Interviewer: The target is a putative outer membrane protein from Rhodobacterales: MQFFRTMTCVALVGVGAPASAQNTDWSGFYAGGQLEFATADLDNMAGTTLNEGQGLMIGASGGYRFDGGDVVFGVTGAALFGSTSLEPVVPAATPDPTLDMLLRAGIEIGYDLGPVLVTGGLGQTFGVMTDATNSRRTEFGSYFAIGADYMVSDEIMVGAEITRTNLDNFAGSDLSVTSFGIGAAYRF

The starting minibinder is: SFPRNKLSKKKRKAGKKLFSVFLSTVVDFVAEDDDDGDDVLAALDFIKRNIDAAYDFVKDNFGNEDVLALLKEMGDVVDDAIDEYENQ

The two are predicted to dock like this:
């Protein structure tokens, strides 16, 4: 077997170390789809919730993982589509704002439990929303996530993830989204 | 050991194509109600900045030439999309 740049492999030359743990190789390119159940709150600068809502989002994700043995590192991206209405806490005559799309890009760390990888991730988010005047708006923010992936076969994994997303300055307010997701991905 | 850290030319080509489909899907969604194109360019800029950050992260920590080549190609696809949208 030919290692290209062996710097990382050399740092992890514990291959065949005295520990007898079996690790699954989580390295490689992956791509798949996911379904997320999202709960969103829109808060003003004083922290008062102005709008709240729930919705279903569907999308795609992918990334590349570098398995260092017990710890896995990676880069990841995702796009999620759906329309989550943000109902005002105080009734209003205007249309409800909606959260329509999220893009995510970030890094991940995983701990290798064999057929299961326990993951944490964080990064940046780009959100697309429709405001109460029916105008499209875009906002930036961040996310963090925790989850687990299960290797169904050498080529297919499934997973579940909880993500907290924060988008700043949506019409002078902050949007917080908590989502639970499940998905499946192909490992290349 | 990182036997799956090598991206064959075939896998890299498939990855670039998949990214191109992803990018087109995102752009088409954002462009639907974007009268002046500012939202599309904002989405493309977000994607490009994060591809560049991912490139630097991989270069600095792993040095995987095949992954870096894929990230470079993905960034070029986004640059072409930005240029096309700005020069209409």
């Amino acid at each position: 077997m030919q290692f290209f740049r062996t710097m990382t492999c050399v740092a992890l030359v514990g291959v065949g170390a005295p520990a007898s743990a079996q690790n699954t190789d989580w390295s490689g390119f992956y791509a798949g789809g996911q379904l997320e159940f999202a709960t969103a709150d829109l808060d003003n600068m004083a922290g008062t919730t102005l709008n709240e809502g729930q919705g279903l989002m569907i999308g795609a994700s992918g990334g590349y993982r570098f398995d260092g043995g017990d710890v896995v590192f990676g880069v990841t991206g995702a796009a999620l589509f759906g329309s989550t209405s943000l109902e005002p806490v105080v009734p209003a005559a205007t249309p409800d704002p909606t959260l329509d799309m999220l893009l995510r890009a970030g890094i991940e760390i995983g701990y290798d439990l064999g057929p299961v990888l326990v993951t944490g991730g964080l990064g940046q988010t780009f959100g697309v929303m429709t405001d109460a005047t029916n105008s499209r708006r875009t906002e930036f923010g961040s996310y963090f996530a925790i989850g687990a992936d299960y290797m169904v076969s050498d080529e297919i994994m499934v997973g579940a993830e909880i993500t907290r997303t924060n988008l700043d300055n949506f019409a002078g307010s902050d949007l917080s989204v908590t989502s639970f997701g499940i998905g499946a991905a192909y490992r290349f | 050991s990182f036997p799956r850290n090598k991206l064959s030319k075939k896998k890299r080509k498939a990855g670039k194509k998949l990214f191109s489909v992803f990018l087109s899907t995102v752009v088409d969604f954002v462009a639907e109600d974007d009268d002046d194109g500012d939202d599309v360019l904002a989405a493309l800029d977000f994607i490009k900045r994060n591809i560049d950050a991912a490139y630097d992260f991989v270069k600095d920590n792993f040095g995987n030439e095949d992954v870096l080549a894929l990230l470079k190609e993905m960034g070029d696809v986004v640059d072409d999309a930005i240029d096309e949208y700005e020069n209409q």

Designer: All structures and binding outcomes here are computed predictions, not measurements.

Interviewer: What do F2V, F29L and A42Y do in the first trial?

Designer: The variant is predicted to bind much worse, with no reliable placement on the target. In helix 1, the binder's F29 originally rests against the target's F81, D100 and M101. Leucine may cover that patch poorly, or tyrosine at helix 2 position 42 may crowd the target's F126.

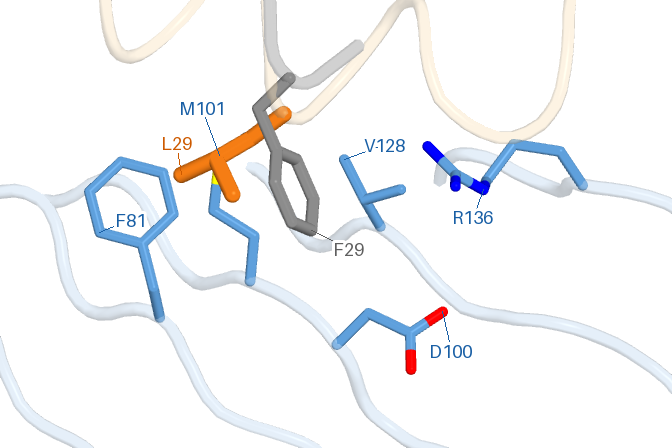
F29L, overlaid on the earlier pose near target F81, D100 and M101, with the old side chain gray, the new orange and the target blue. These views use one predicted model apiece and draw its polar contacts as dashes; the discussion ignores those that don't recur across predictions.

Interviewer: And N5Q, D38T and D39M?

Designer: They are expected to enhance affinity, giving a new best design so far. Neither Q5 nor T38 makes lasting contact. Position 39 in helix 2, previously touching only the target's T138, now also reaches V128 and R136. Methionine's long, nonpolar chain is the likeliest contributor, though it isn't isolated.

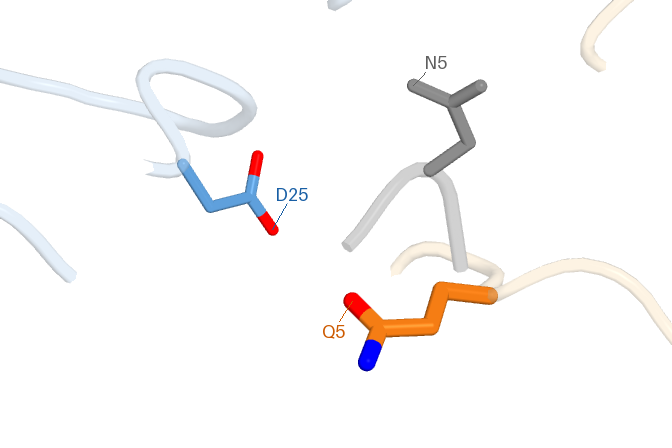
N5Q near target D25, with the old binder overlaid on the new pose.

Interviewer: What about D33S with A54R?

Designer: The pair is predicted to be harmless but no better, so it is dropped. Serine trades a salt bridge with the target's R136 for a hydrogen bond. Arginine keeps alanine's contact with the target's V75 and adds hydrogen bonding to the backbone of A105 and G106.

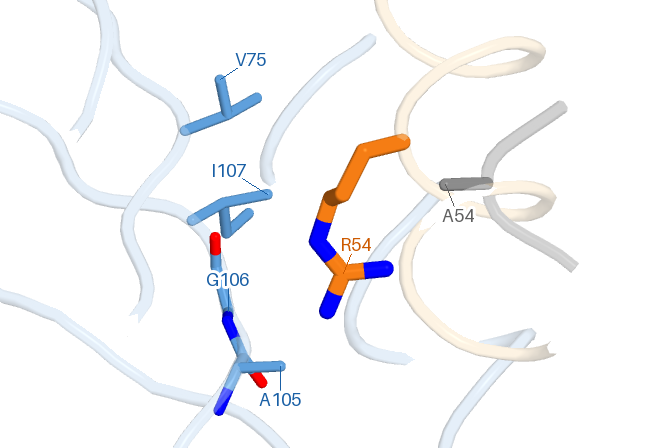
A54R beside target V75, A105 and G106.

Interviewer: How do F29M and F46I fare?

Designer: The predicted effect is strongly negative, and no dependable pose emerges. The binder's F46, in helix 2, normally spans the target's L103, A105, Q124, T125, F126 and F140. Isoleucine probably cannot cover that surface, but the ring at 29 disappears too.

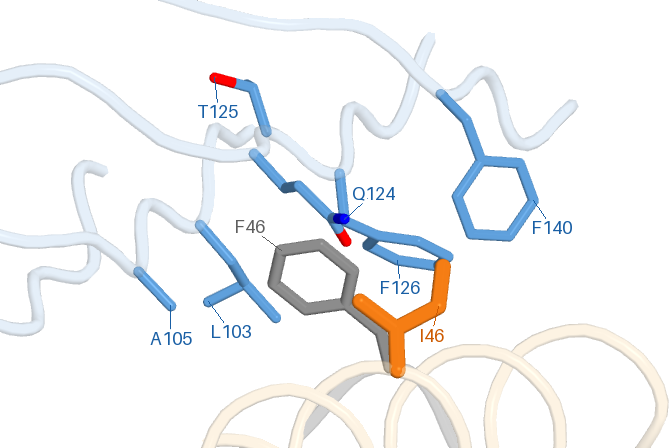
F46I, overlaid on the earlier pose near target L103, F126 and F140.

Interviewer: And A43V with F62L?

Designer: They are expected to reduce affinity sharply. Valine still meets the target's F126, as alanine does. At position 62 in helix 2, leucine keeps the target's F66 but loses F73, and the binder's F22 and F57 also shed contacts. That aromatic patch may favor a ring.

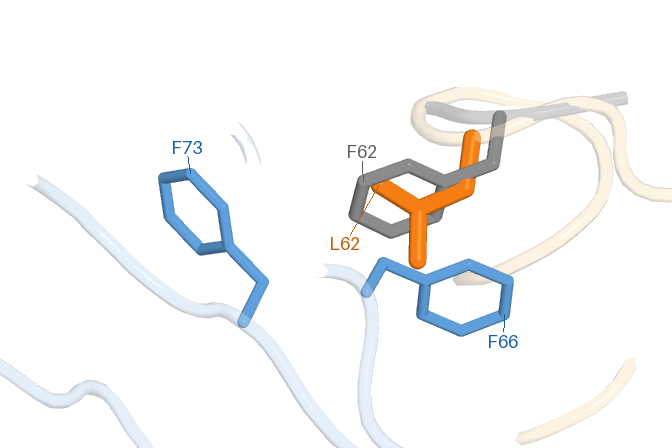
F62L beside target F66 and F73.

Interviewer: What happens with K11I, F29D and F46I?

Designer: This variant is predicted to bind far worse, and its placement is unreliable. It replaces the lysine lying against the target's F188 and removes both rings again. Aspartate would also bring negative charge near the target's D100, so several causes are plausible.

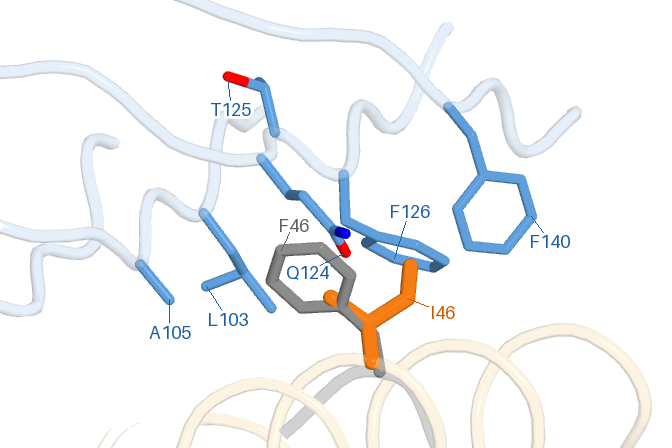
F46I, overlaid on the earlier pose near target A105, Q124 and F126.

Interviewer: How about A14G and V26A, in helix 1?

Designer: The predicted effect is negative. Position 14 loses its faint contact with the target's F188, and position 26 goes from resting on L103 to merely grazing it and F81. Alanine may leave a gap, while glycine may loosen the helix.

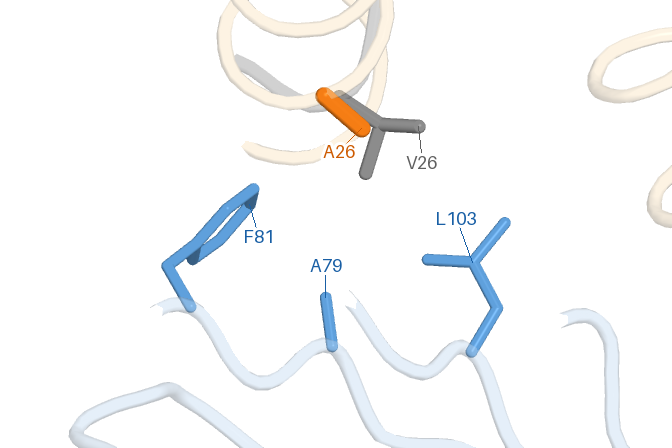
V26A near target A79, F81 and L103.

Interviewer: And G15A with V67A?

Designer: These are predicted to be helpful, and the variant becomes the best design so far. Glycine only brushes the target's F29, whereas alanine nestles against both it and F188, and may steady helix 1. In helix 3, A67 retains valine's contacts with the target's Y64 and F66. The binder's L7 and N64 also gain contacts. Either substitution could be responsible.

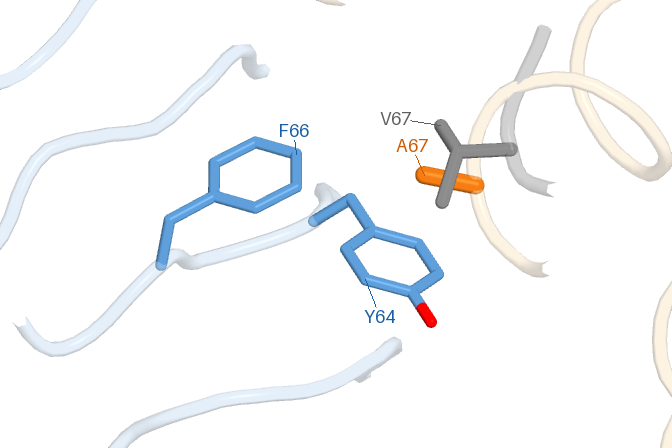
V67A beside target Y64 and F66.

Interviewer: What follows from F29Y, A42M and A67V?

Designer: They are expected to reduce affinity. Tyrosine keeps most of phenylalanine's contacts, but loses the target's R136 and hydrogen-bonds to D100's backbone. M42 and V67 keep their predecessors' partners. The binder's L7 and N64 lose their recent gains, hinting that the smaller alanine at 67 lets the binder sit closer.

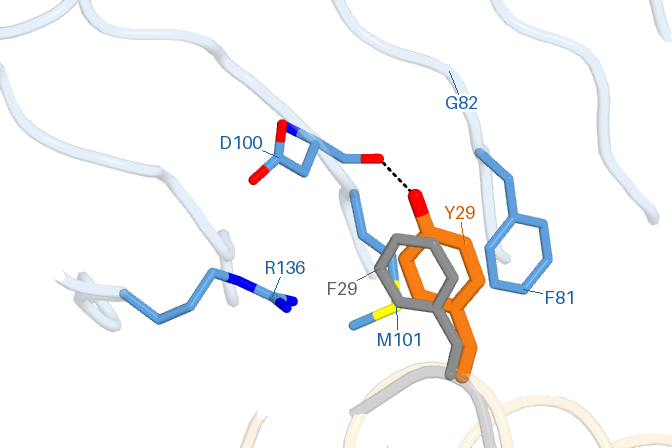
F29Y near target F81, D100, M101 and R136.

Interviewer: And F2M with R4N?

Designer: Predicted binding is essentially unchanged, and neither is kept. Both sit in the binder's opening loop, where F2 only skims the target's S27, and R4 and both replacements make no persistent contact.

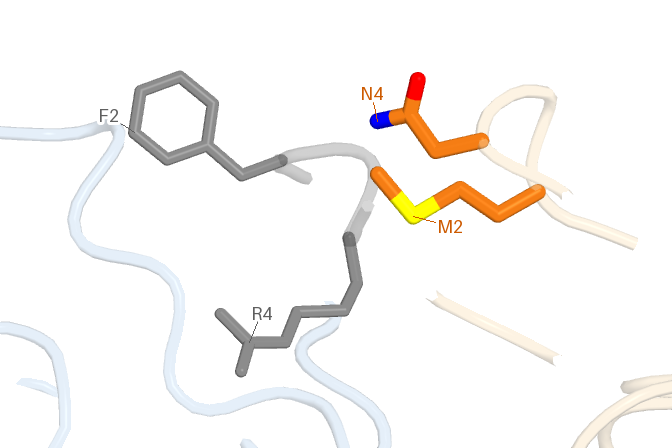
F2M and R4N, with the old binder overlaid on the new pose and no target residue close enough to draw.

Interviewer: What do L7M, A43G and F46Q do?

Designer: They are predicted to be very harmful, leaving no trustworthy pose. The binder's L7 normally touches the target's F188, and A43 touches F126. Polar glutamine seems a poor replacement for F46's broad ring, though glycine could also weaken helix 2.

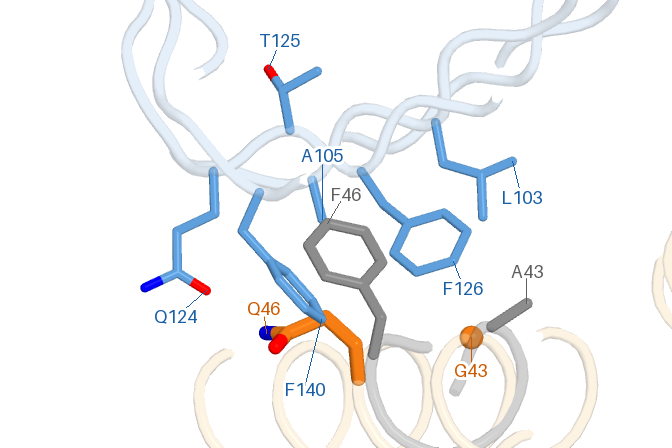
F46Q and A43G, overlaid on the earlier pose near target L103, F126 and F140.

Interviewer: How about K11Q and F62I?

Designer: The variant is predicted to bind worse. Glutamine loses lysine's hydrogen bond to the backbone of the target's F188 and scarcely reaches that residue. Isoleucine keeps the target's F66 and F73 and adds Y64, but the binder's V58 and N64 slip off F66. Either change could explain the decline.

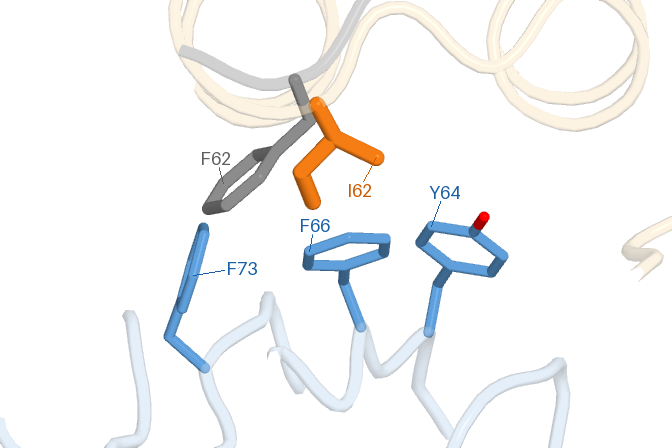
F62I beside target Y64, F66 and F73.

Interviewer: And A14R, F29Y and A43L?

Designer: The predicted effect is neutral, so the best design so far stands. Position 14 stays marginal, and leucine meets the target's F126 as alanine does. Tyrosine again loses the target's R136 but holds F81 and M101 and bonds to D100's backbone, suggesting that another aromatic ring is tolerable here.

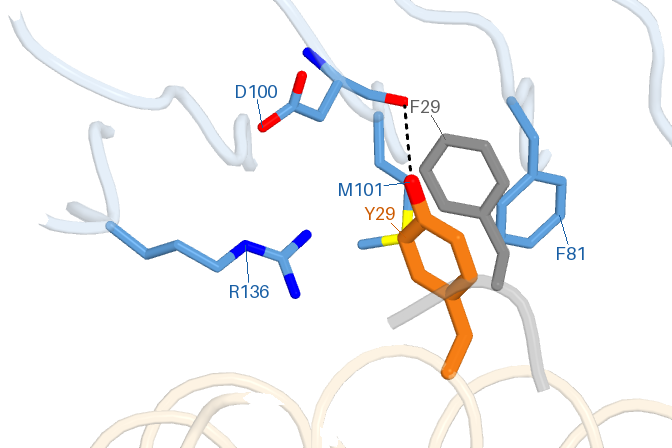
F29Y beside target F81, D100 and M101.

Interviewer: What about F2L with N50L?

Designer: They are expected to reduce affinity greatly, with no credible pose. Position 2 is peripheral, so suspicion falls on N50 in helix 2. It lies against the target's A105 and, in the starting design, hydrogen-bonds to Q124, which leucine's side chain cannot do.

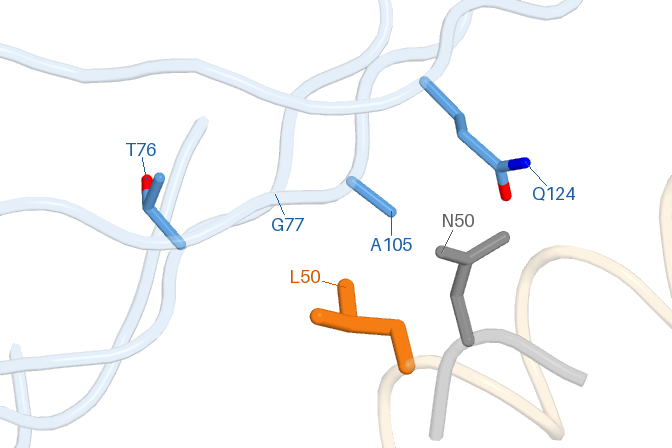
N50L near target A105 and Q124.

Interviewer: And F29K with A42V?

Designer: This pair is predicted to bind much worse. Lysine retains only the target's F81, losing D100, M101 and R136, whose positive charge may repel it. Valine adds the target's F140 to alanine's F126 contact, so the missing ring seems the likelier cause.

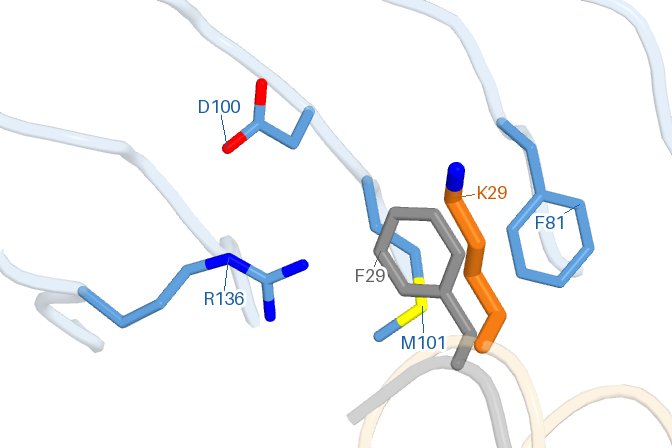
F29K near target F81, M101 and R136.

Interviewer: Which design comes out best overall?

Designer: The one carrying N5Q, G15A, D38T, D39M and V67A, which is predicted to bind better than the start, with a confidently modelled interface: SFPRQKLSKKKRKAAKKLFSVFLSTVVDFVAEDDDDGTMVLAALDFIKRNIDAAYDFVKDNFGNEDALALLKEMGDVVDDAIDEYENQ

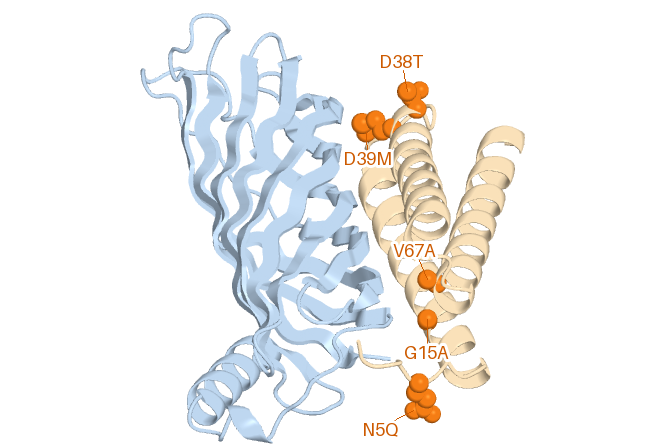
The final complex, with the target pale blue, the binder pale orange and substituted side chains as orange spheres.

Interviewer: What does this target want from a binder?

Designer: The predictions favor largely nonpolar coverage of its strands. That means aromatic rings at binder position 29 against the target's F81 and M101, at 46 against L103, F126 and F140, and at 62 against F66 and F73. Around them, they favor lysine at 11 beside the target's F188, valine at 26, methionine at 39, asparagine at 50, and alanines at 15 and 67.

They disfavor losing those rings, putting charge at 29, or introducing glycine into the helices. Since substitutions always come in groups, each preference remains an inference.